# A minibinder for a cupin domain protein

A methionine at the very start of the target chain sits between the starting binder's first strand and last helix. The target is a Cupin 2 conserved barrel domain-containing protein from the Microgenomates group, and the binder has 81 residues.

Target: MMSKIYYRRLLLAIIIRGNKTPSKTTFYSPSTAPFQIGTIVKKSGETIRPHMHNEPVKTVRATQEVLVVERGKLIVDLYAPNGKRVHKVTLSGGDKIFLAAGGHGFKMLEDTVIFEVKQGPYPGYEKAKRYLDHHDSR

Starting binder: GEFVLEIEYTDDFEELARKNAAQIKKQLAEALEENGKANPADLRLEHREGGLTIYLAFDDDDEDVAELYIDALDIFEEALR

Predicted complex (target, then binder):
């Protein structure tokens, strides 16, 4: 099952539950998103022909990320661009989240292992993020 | 403003969601009332082929609504168990 969370018309996140897989290959993100995310479903003996992608020059203005919960449990708080906290979701082992826009925070409910894919390049610790709590002026 | 949760079914969840539509709306409304920040009358469910869209309208200028947050996805999933 796939779920999309919006604030107004802005996509904040896509959640993909790990307890149910699609019956066929499915793509989740909008075709215009810098990250194209999907689940590939194939039978034994099927192939994907060897290929390279055509690589035009691309400009990316957002830092998007995909998290895969390998084990554990956490709450993800989702924030609108104005800094309002607008939704929470509980993730557990096998669940995936695409963080498309807005802000987010995590609270681990148990010992947790997360695999992360994030849009690069990494700009350095001081430039990577701004905080939404009282220490960072929202 | 408007919070929107858009759910796409990957399997036969559409039939279950339609059969349980009243329970889903009731549990969401109860969570909103327990939060004390939103009126259940601002909650709207839109059933469509292969999916469900949940809308919650709120006033952007209302400070009480600014503290609104709910686990609508978890509530939806619990209603189908």
């Amino acid at each position: 099952m796939m779920s999309k969370i919006y604030y107004r018309r802005l996509l904040l996140a896509i959640i993909i539950r790990g307890n149910k897989t699609p019956s066929k290959t499915t793509f989740y993100s909008p075709s215009t998103a810098p990250f194209q995310i999907g689940t590939i479903v194939k039978k034994s003996g099927e192939t994907i022909r060897p290929h390279m992608h055509n690589e035009p020059v691309k400009t990316v203005r957002a830092t998007q990320e995909v998290l895969v919960v390998e084990r554990g449990k956490l709450i993800v708080d989702l924030y609108a661009p104005n800094g309002k906290r607008v939704h929470k979701v509980t993730l557990s082992g096998g669940d995936k989240i695409f963080l498309a826009a807005g802000g987010h925070g995590f609270k681990m409910l148990e010992d947790t292992v997360i695999f992360e894919v994030k849009q690069g390049p990494y700009p350095g610790y001081e430039k990577a993020k701004r905080y939404l709590d009282h220490h960072d002026s929202r | 403003g408007e919070f929107v949760l858009e759910i796409e079914y990957t399997d036969d969840f559409e039939e279950l969601a339609r059969k349980n539509a009243a329970q889903i709306k009731k549990q969401l409304a109860e969570a909103l009332e327990e939060n004390g920040k939103a009126n259940p009358a601002d909650l709207r469910l839109e059933h469509r082929e292969g999916g469900l869209t949940i809308y919650l309208a709120f006033d952007d200028d209302d400070e009480d609504v600014a503290e609104l947050y709910i686990d609508a996805l978890d509530i939806f999933e619990e209603a189908l168990r």

All structures and binding effects here are computed rather than measured. Residues belong to the binder unless labelled as the target's. Each variant modifies the running best, initially the starting binder.

## Variant 1

Problem. Comment on whether E to Q at position 77 favours or disfavours binding.

Solution. It is predicted to disfavour binding. E77, in helix 3, lies against target M1 and forms a salt bridge with target R17. The glutamine variant cannot be placed reliably, suggesting that the charge matters.

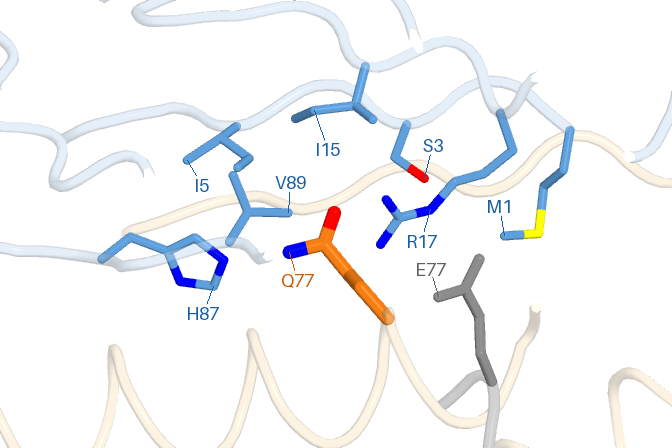
E to Q at position 77, overlaid on the earlier pose, with the old side chain gray, the new orange and target residues, including M1 and R17, blue. In every panel, a dashed line is a polar contact in that particular model; some don't hold up in repeat predictions, and the text doesn't count them.

## Variant 2

Problem. Does F to V at position 3 impair binding?

Solution. No, it greatly improves predicted binding, and this becomes the running best. In strand 1, F3 meets target I5 and H87, whereas V3 meets target V86. L5 takes over the former contacts, so the smaller side chain may let the strand settle better.

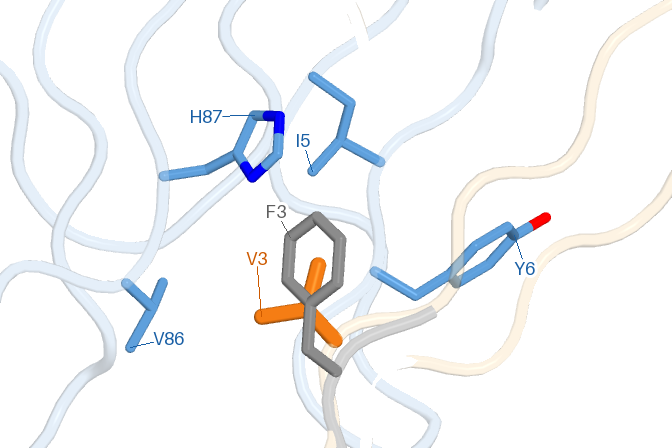
F to V at position 3, with target I5, V86 and H87.

## Variant 3

Problem. Does I to L at position 7 weaken binding?

Solution. Yes, modelled binding weakens sharply. This strand 1 side chain moves from target M1 to S3, and I70 loses its backbone hydrogen bonds to target H87 and K88. Isoleucine, branched near the backbone, probably suits the strand better.

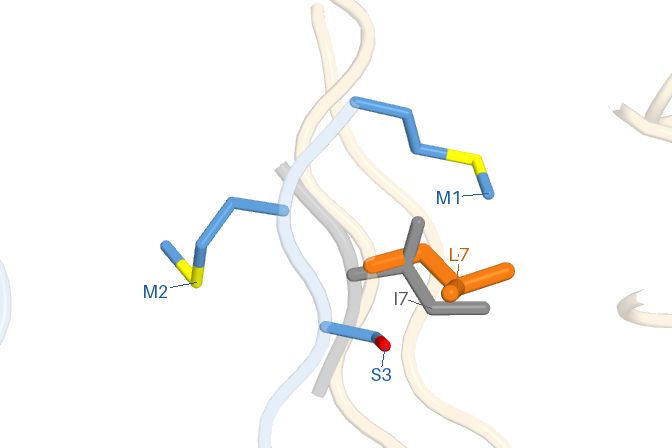
I to L at position 7, with target M1, M2 and S3.

## Variant 4

Problem. Comment on whether I to H at position 7 favours or disfavours binding.

Solution. It strongly disfavours predicted binding. No dependable arrangement emerges, and a polar ring is plausibly a poor substitute for isoleucine against target M1.

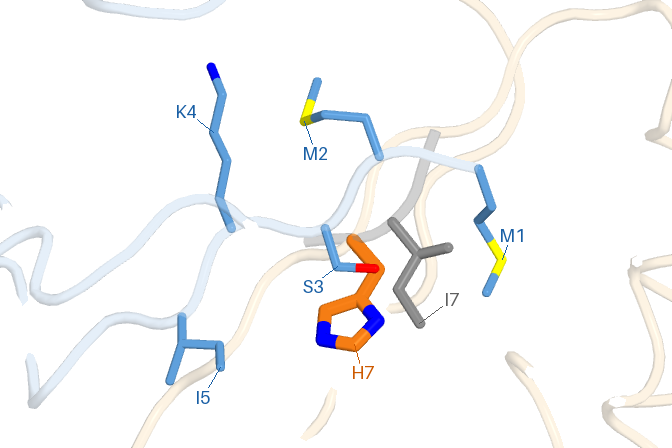
I to H at position 7, overlaid on the earlier pose, with target M1 to I5.

## Variant 5

Problem. Do F to E at position 13 and F to Y at position 58 together impair binding?

Solution. No, computed binding improves greatly, and both join V3 in the running best. In helix 1, F13 has no stable contact by now, while E13 grazes target M1 and K20. In strand 3, F58 brushes target Y7, K84 and V86, while Y58 has no lasting partner. Elsewhere, V3 gains target H87 and T10 gains target M1. The effect may be indirect, and neither change can be credited alone.

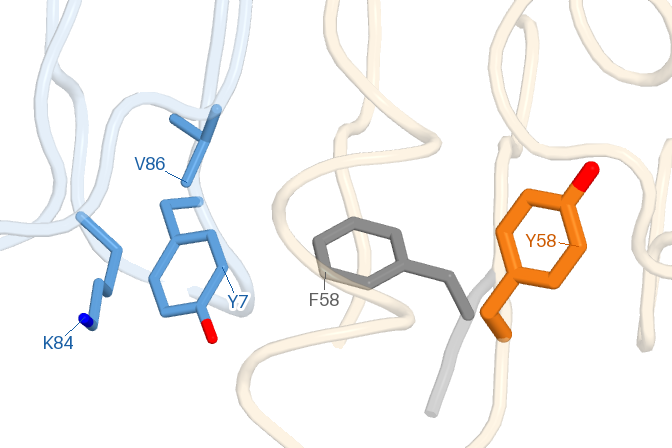
F to Y at position 58, with target Y7, K84 and V86.

## Variant 6

Problem. Do L to Q at position 73 and E to L at position 77 weaken binding?

Solution. Yes, predicted binding is far weaker. L73 rests on target S3 and I15, and E77 pairs with target R17. Reversing this pattern of nonpolar and polar side chains leaves the binder's placement uncertain, and either change could be responsible.

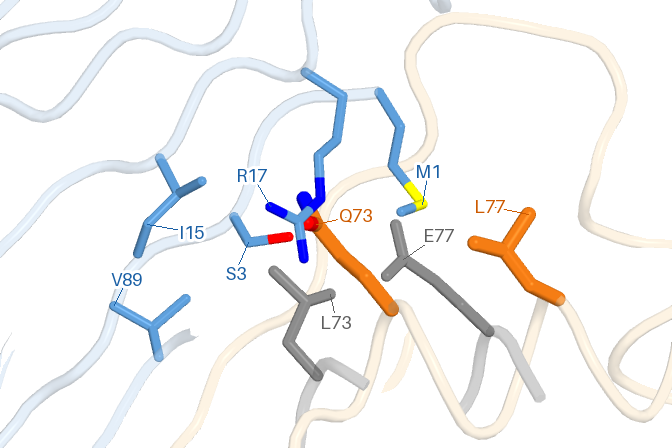
L to Q at position 73 and E to L at position 77, overlaid on the earlier pose, with target I15 and R17.

## Variant 7

Problem. Comment on whether E to M at position 77 favours or disfavours binding.

Solution. It is expected to disfavour binding heavily. The binder sits differently, with M77 only skimming target S3, I15, R17 and H87. A long nonpolar side chain apparently cannot make up for the salt bridge.

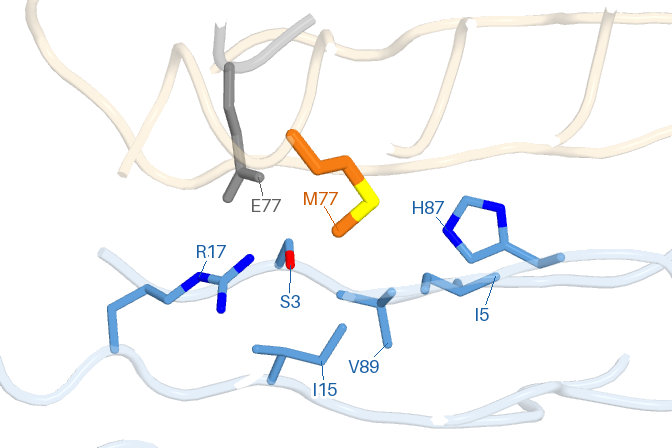
E to M at position 77, with target I15, R17 and H87 and the old binder overlaid on the new pose.

## Variant 8

Problem. Does L to Q at position 73 alone impair binding?

Solution. Yes, modelled binding is severely impaired. Q73 still touches target I15, reaches target M1 and hydrogen bonds to target S3. Burying a polar amide in leucine's place probably costs more than that bond returns.

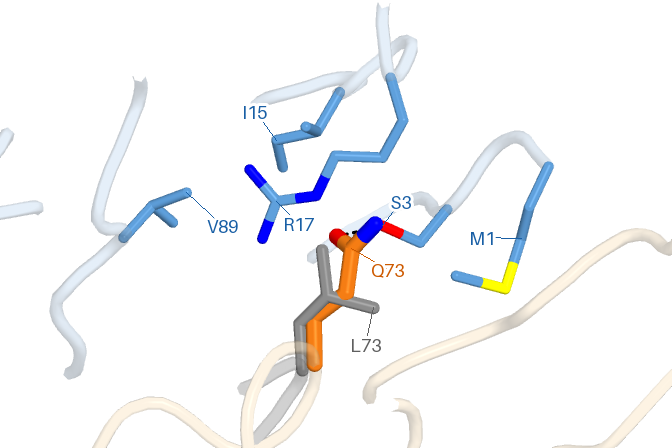
L to Q at position 73, with target M1, S3 and I15.

## Variant 9

Problem. Do T to S at position 10 and D to A at position 74 weaken binding?

Solution. No, predicted binding looks about the same, and the running best stands. In its loop, S10 keeps the hydrogen bond to the backbone of target M1 but loses threonine's packing against target M1 and P22. Neither D74 nor A74 steadily engages the target. A new salt bridge from E13 to target K20 may compensate.

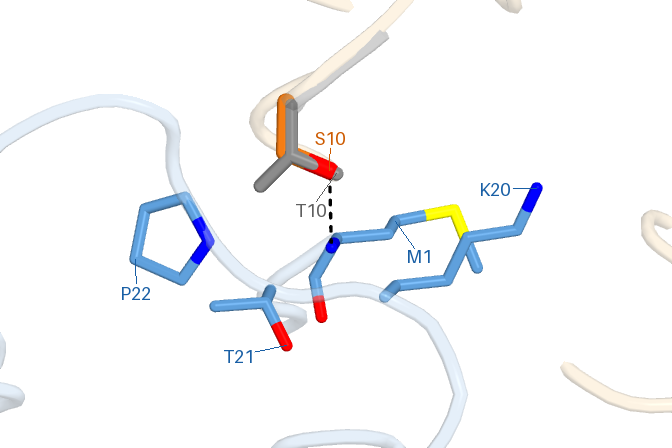
T to S at position 10, with target M1, K20 and P22.

## Variant 10

Problem. Comment on whether V to I at position 3 with L to M at position 5 favours or disfavours binding.

Solution. The pair strongly disfavours computed binding. I3 keeps target V86 but loses target H87, while M5 presses on target I5, which L5 only grazes. The binder shifts and Y69 loses target D77. Crowding along strand 1 is plausible, from either change.

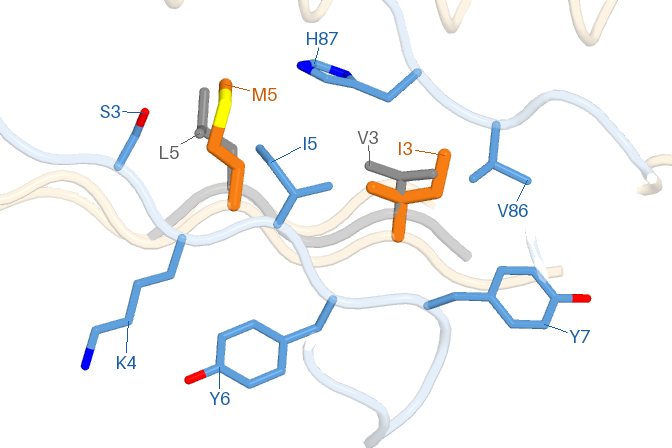
V to I at position 3 and L to M at position 5, with target I5, V86 and H87.

## Variant 11

Problem. Does E to S at position 13 impair binding?

Solution. Yes, predicted binding is impaired. E13 lightly touches target M1 and K20, while S13 grazes only the latter and the binder sits differently. Negative charge near the lysine may help, though such faint contacts explain little.

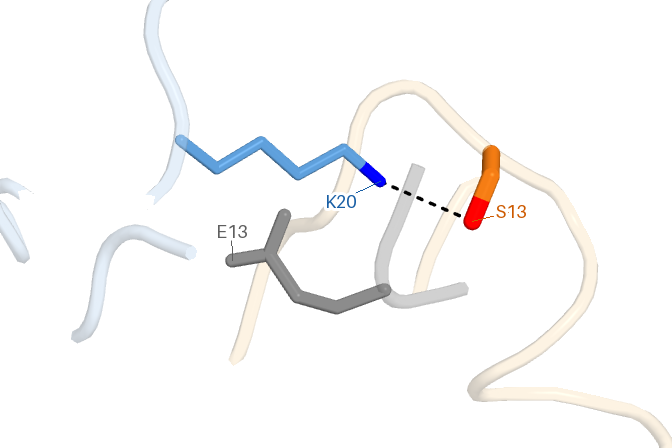
E to S at position 13, with target K20 and the old binder overlaid on the new pose.

## Variant 12

Problem. Do E to N at position 8 and D to F at position 11 weaken binding?

Solution. Yes, they are predicted to. The binder is repositioned, and the backbone at position 8 pairs with target K4 instead of target M2. Loop position 11 trades a salt bridge with target K20 for packing against target M1. Either change might disturb the strand's alignment.

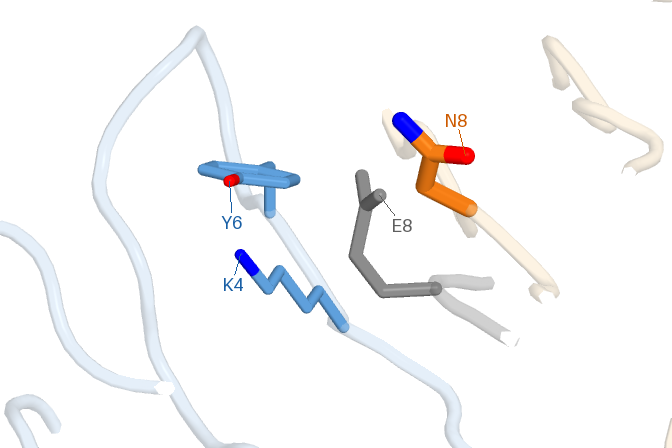
E to N at position 8, with target K4 and Y6 and the old binder overlaid on the new pose.

## Variant 13

Problem. Comment on whether V to L at position 3 favours or disfavours binding.

Solution. It greatly disfavours modelled binding. Both side chains meet target V86 and H87, so the contacts do not explain the loss. Together with the phenylalanine and isoleucine results, it suggests that valine's small size matters.

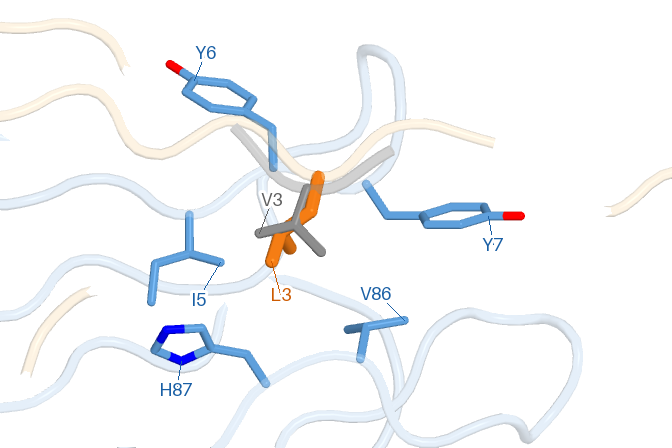
V to L at position 3, with target V86 and H87.

## Variant 14

Problem. Does E to A at position 2 impair binding?

Solution. Yes, computed binding is impaired. Backbone pairing with target R8 survives, but V3 and I70 stop packing against target H87, and V4 against target Y6. Glutamate's attraction to the arginine may steady this end of strand 1.

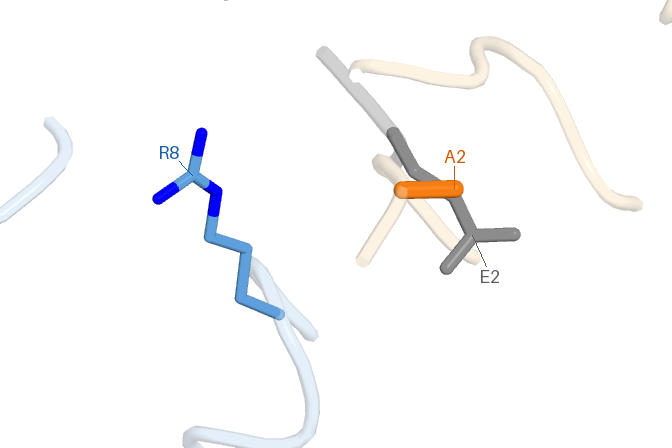
E to A at position 2, with target R8.

## Variant 15

Problem. Do E to I at position 2 and Y to F at position 69 weaken binding?

Solution. Yes, predicted binding falls steeply. I2 retains backbone pairing with target R8. Loop residue Y69 hydrogen bonds to target D77 and nestles among target R85, H87 and K88, whereas F69 holds no stable contact. The missing hydroxyl is a likely cause, but position 2 may contribute.

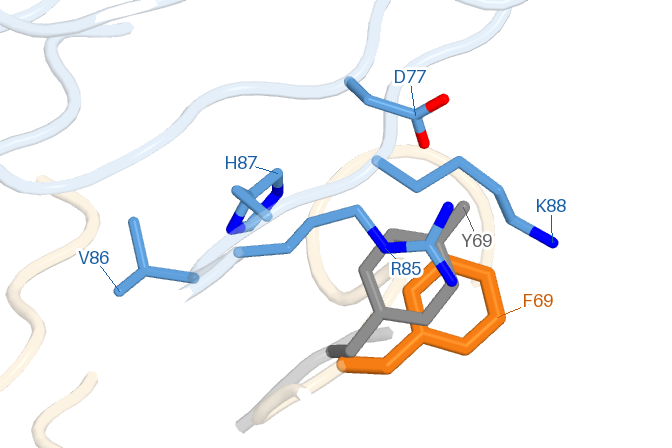
Y to F at position 69, with target D77, R85, H87 and K88.

## Variant 16

Problem. Comment on whether E to A at position 77 favours or disfavours binding.

Solution. It is expected to disfavour binding strongly. Alanine loses the salt bridge to target R17 and scarcely reaches target M1. The binder shifts and V3 leaves target V86 and H87, suggesting that E77 anchors the wider interface.

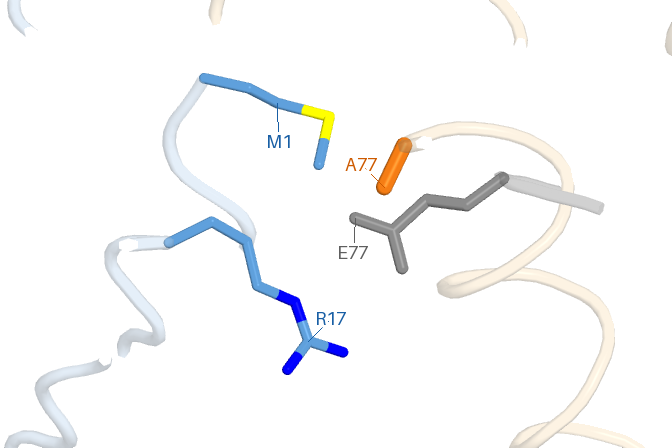
E to A at position 77, with target M1 and R17.

## Variant 17

Problem. Do I to R at position 7 and E to D at position 8 impair binding?

Solution. Yes, modelled binding is greatly impaired. D8 keeps its backbone bond to target M2 but loses the packing there. R7 merely brushes target M1, M2 and S3, while F76 and E77 lose target M1. Arginine may disrupt this largely nonpolar cluster, though its effect is not isolated.

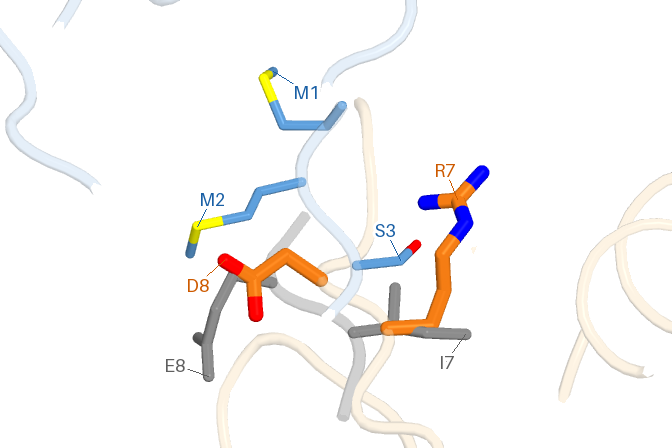
I to R at position 7 and E to D at position 8, with target M1, M2 and S3.

## What the target wants

The best design is variant 5, predicted to bind far better than the start. It carries F to V at position 3, F to E at position 13 and F to Y at position 58.

Final binder: GEVVLEIEYTDDEEELARKNAAQIKKQLAEALEENGKANPADLRLEHREGGLTIYLAYDDDDEDVAELYIDALDIFEEALR

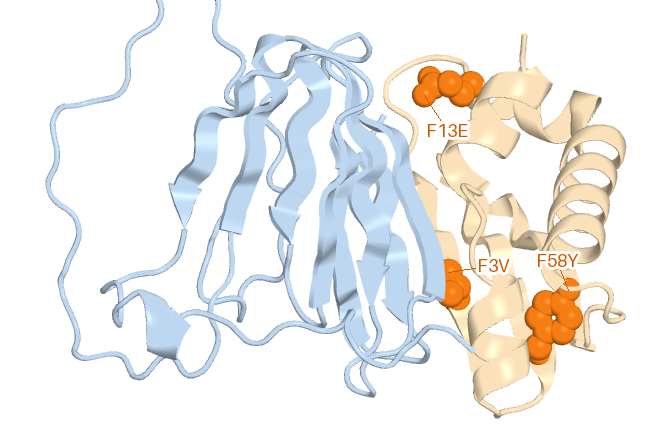
The final complex, with the target pale blue, the binder pale orange and side chains that differ from the start as orange spheres.

The predictions favour a strand whose positions 2, 4, 6 and 8 pair through the backbone with target R8, Y6, K4 and M2. On it they prefer glutamate at 2, compact valine at 3 against target V86 and H87, and isoleucine at 7 against target M1. Beyond it, they favour nonpolar L73 on target I15, acidic E77 beside target R17 and, probably, the hydroxyl of Y69 for target D77. E13 and Y58 help as a pair, while positions 10 and 74 tolerate serine and alanine together.

They argue against larger side chains at 3, leucine or polar residues at 7, a polar amide at 73, and removing the negative charge at 2, 13 or especially 77.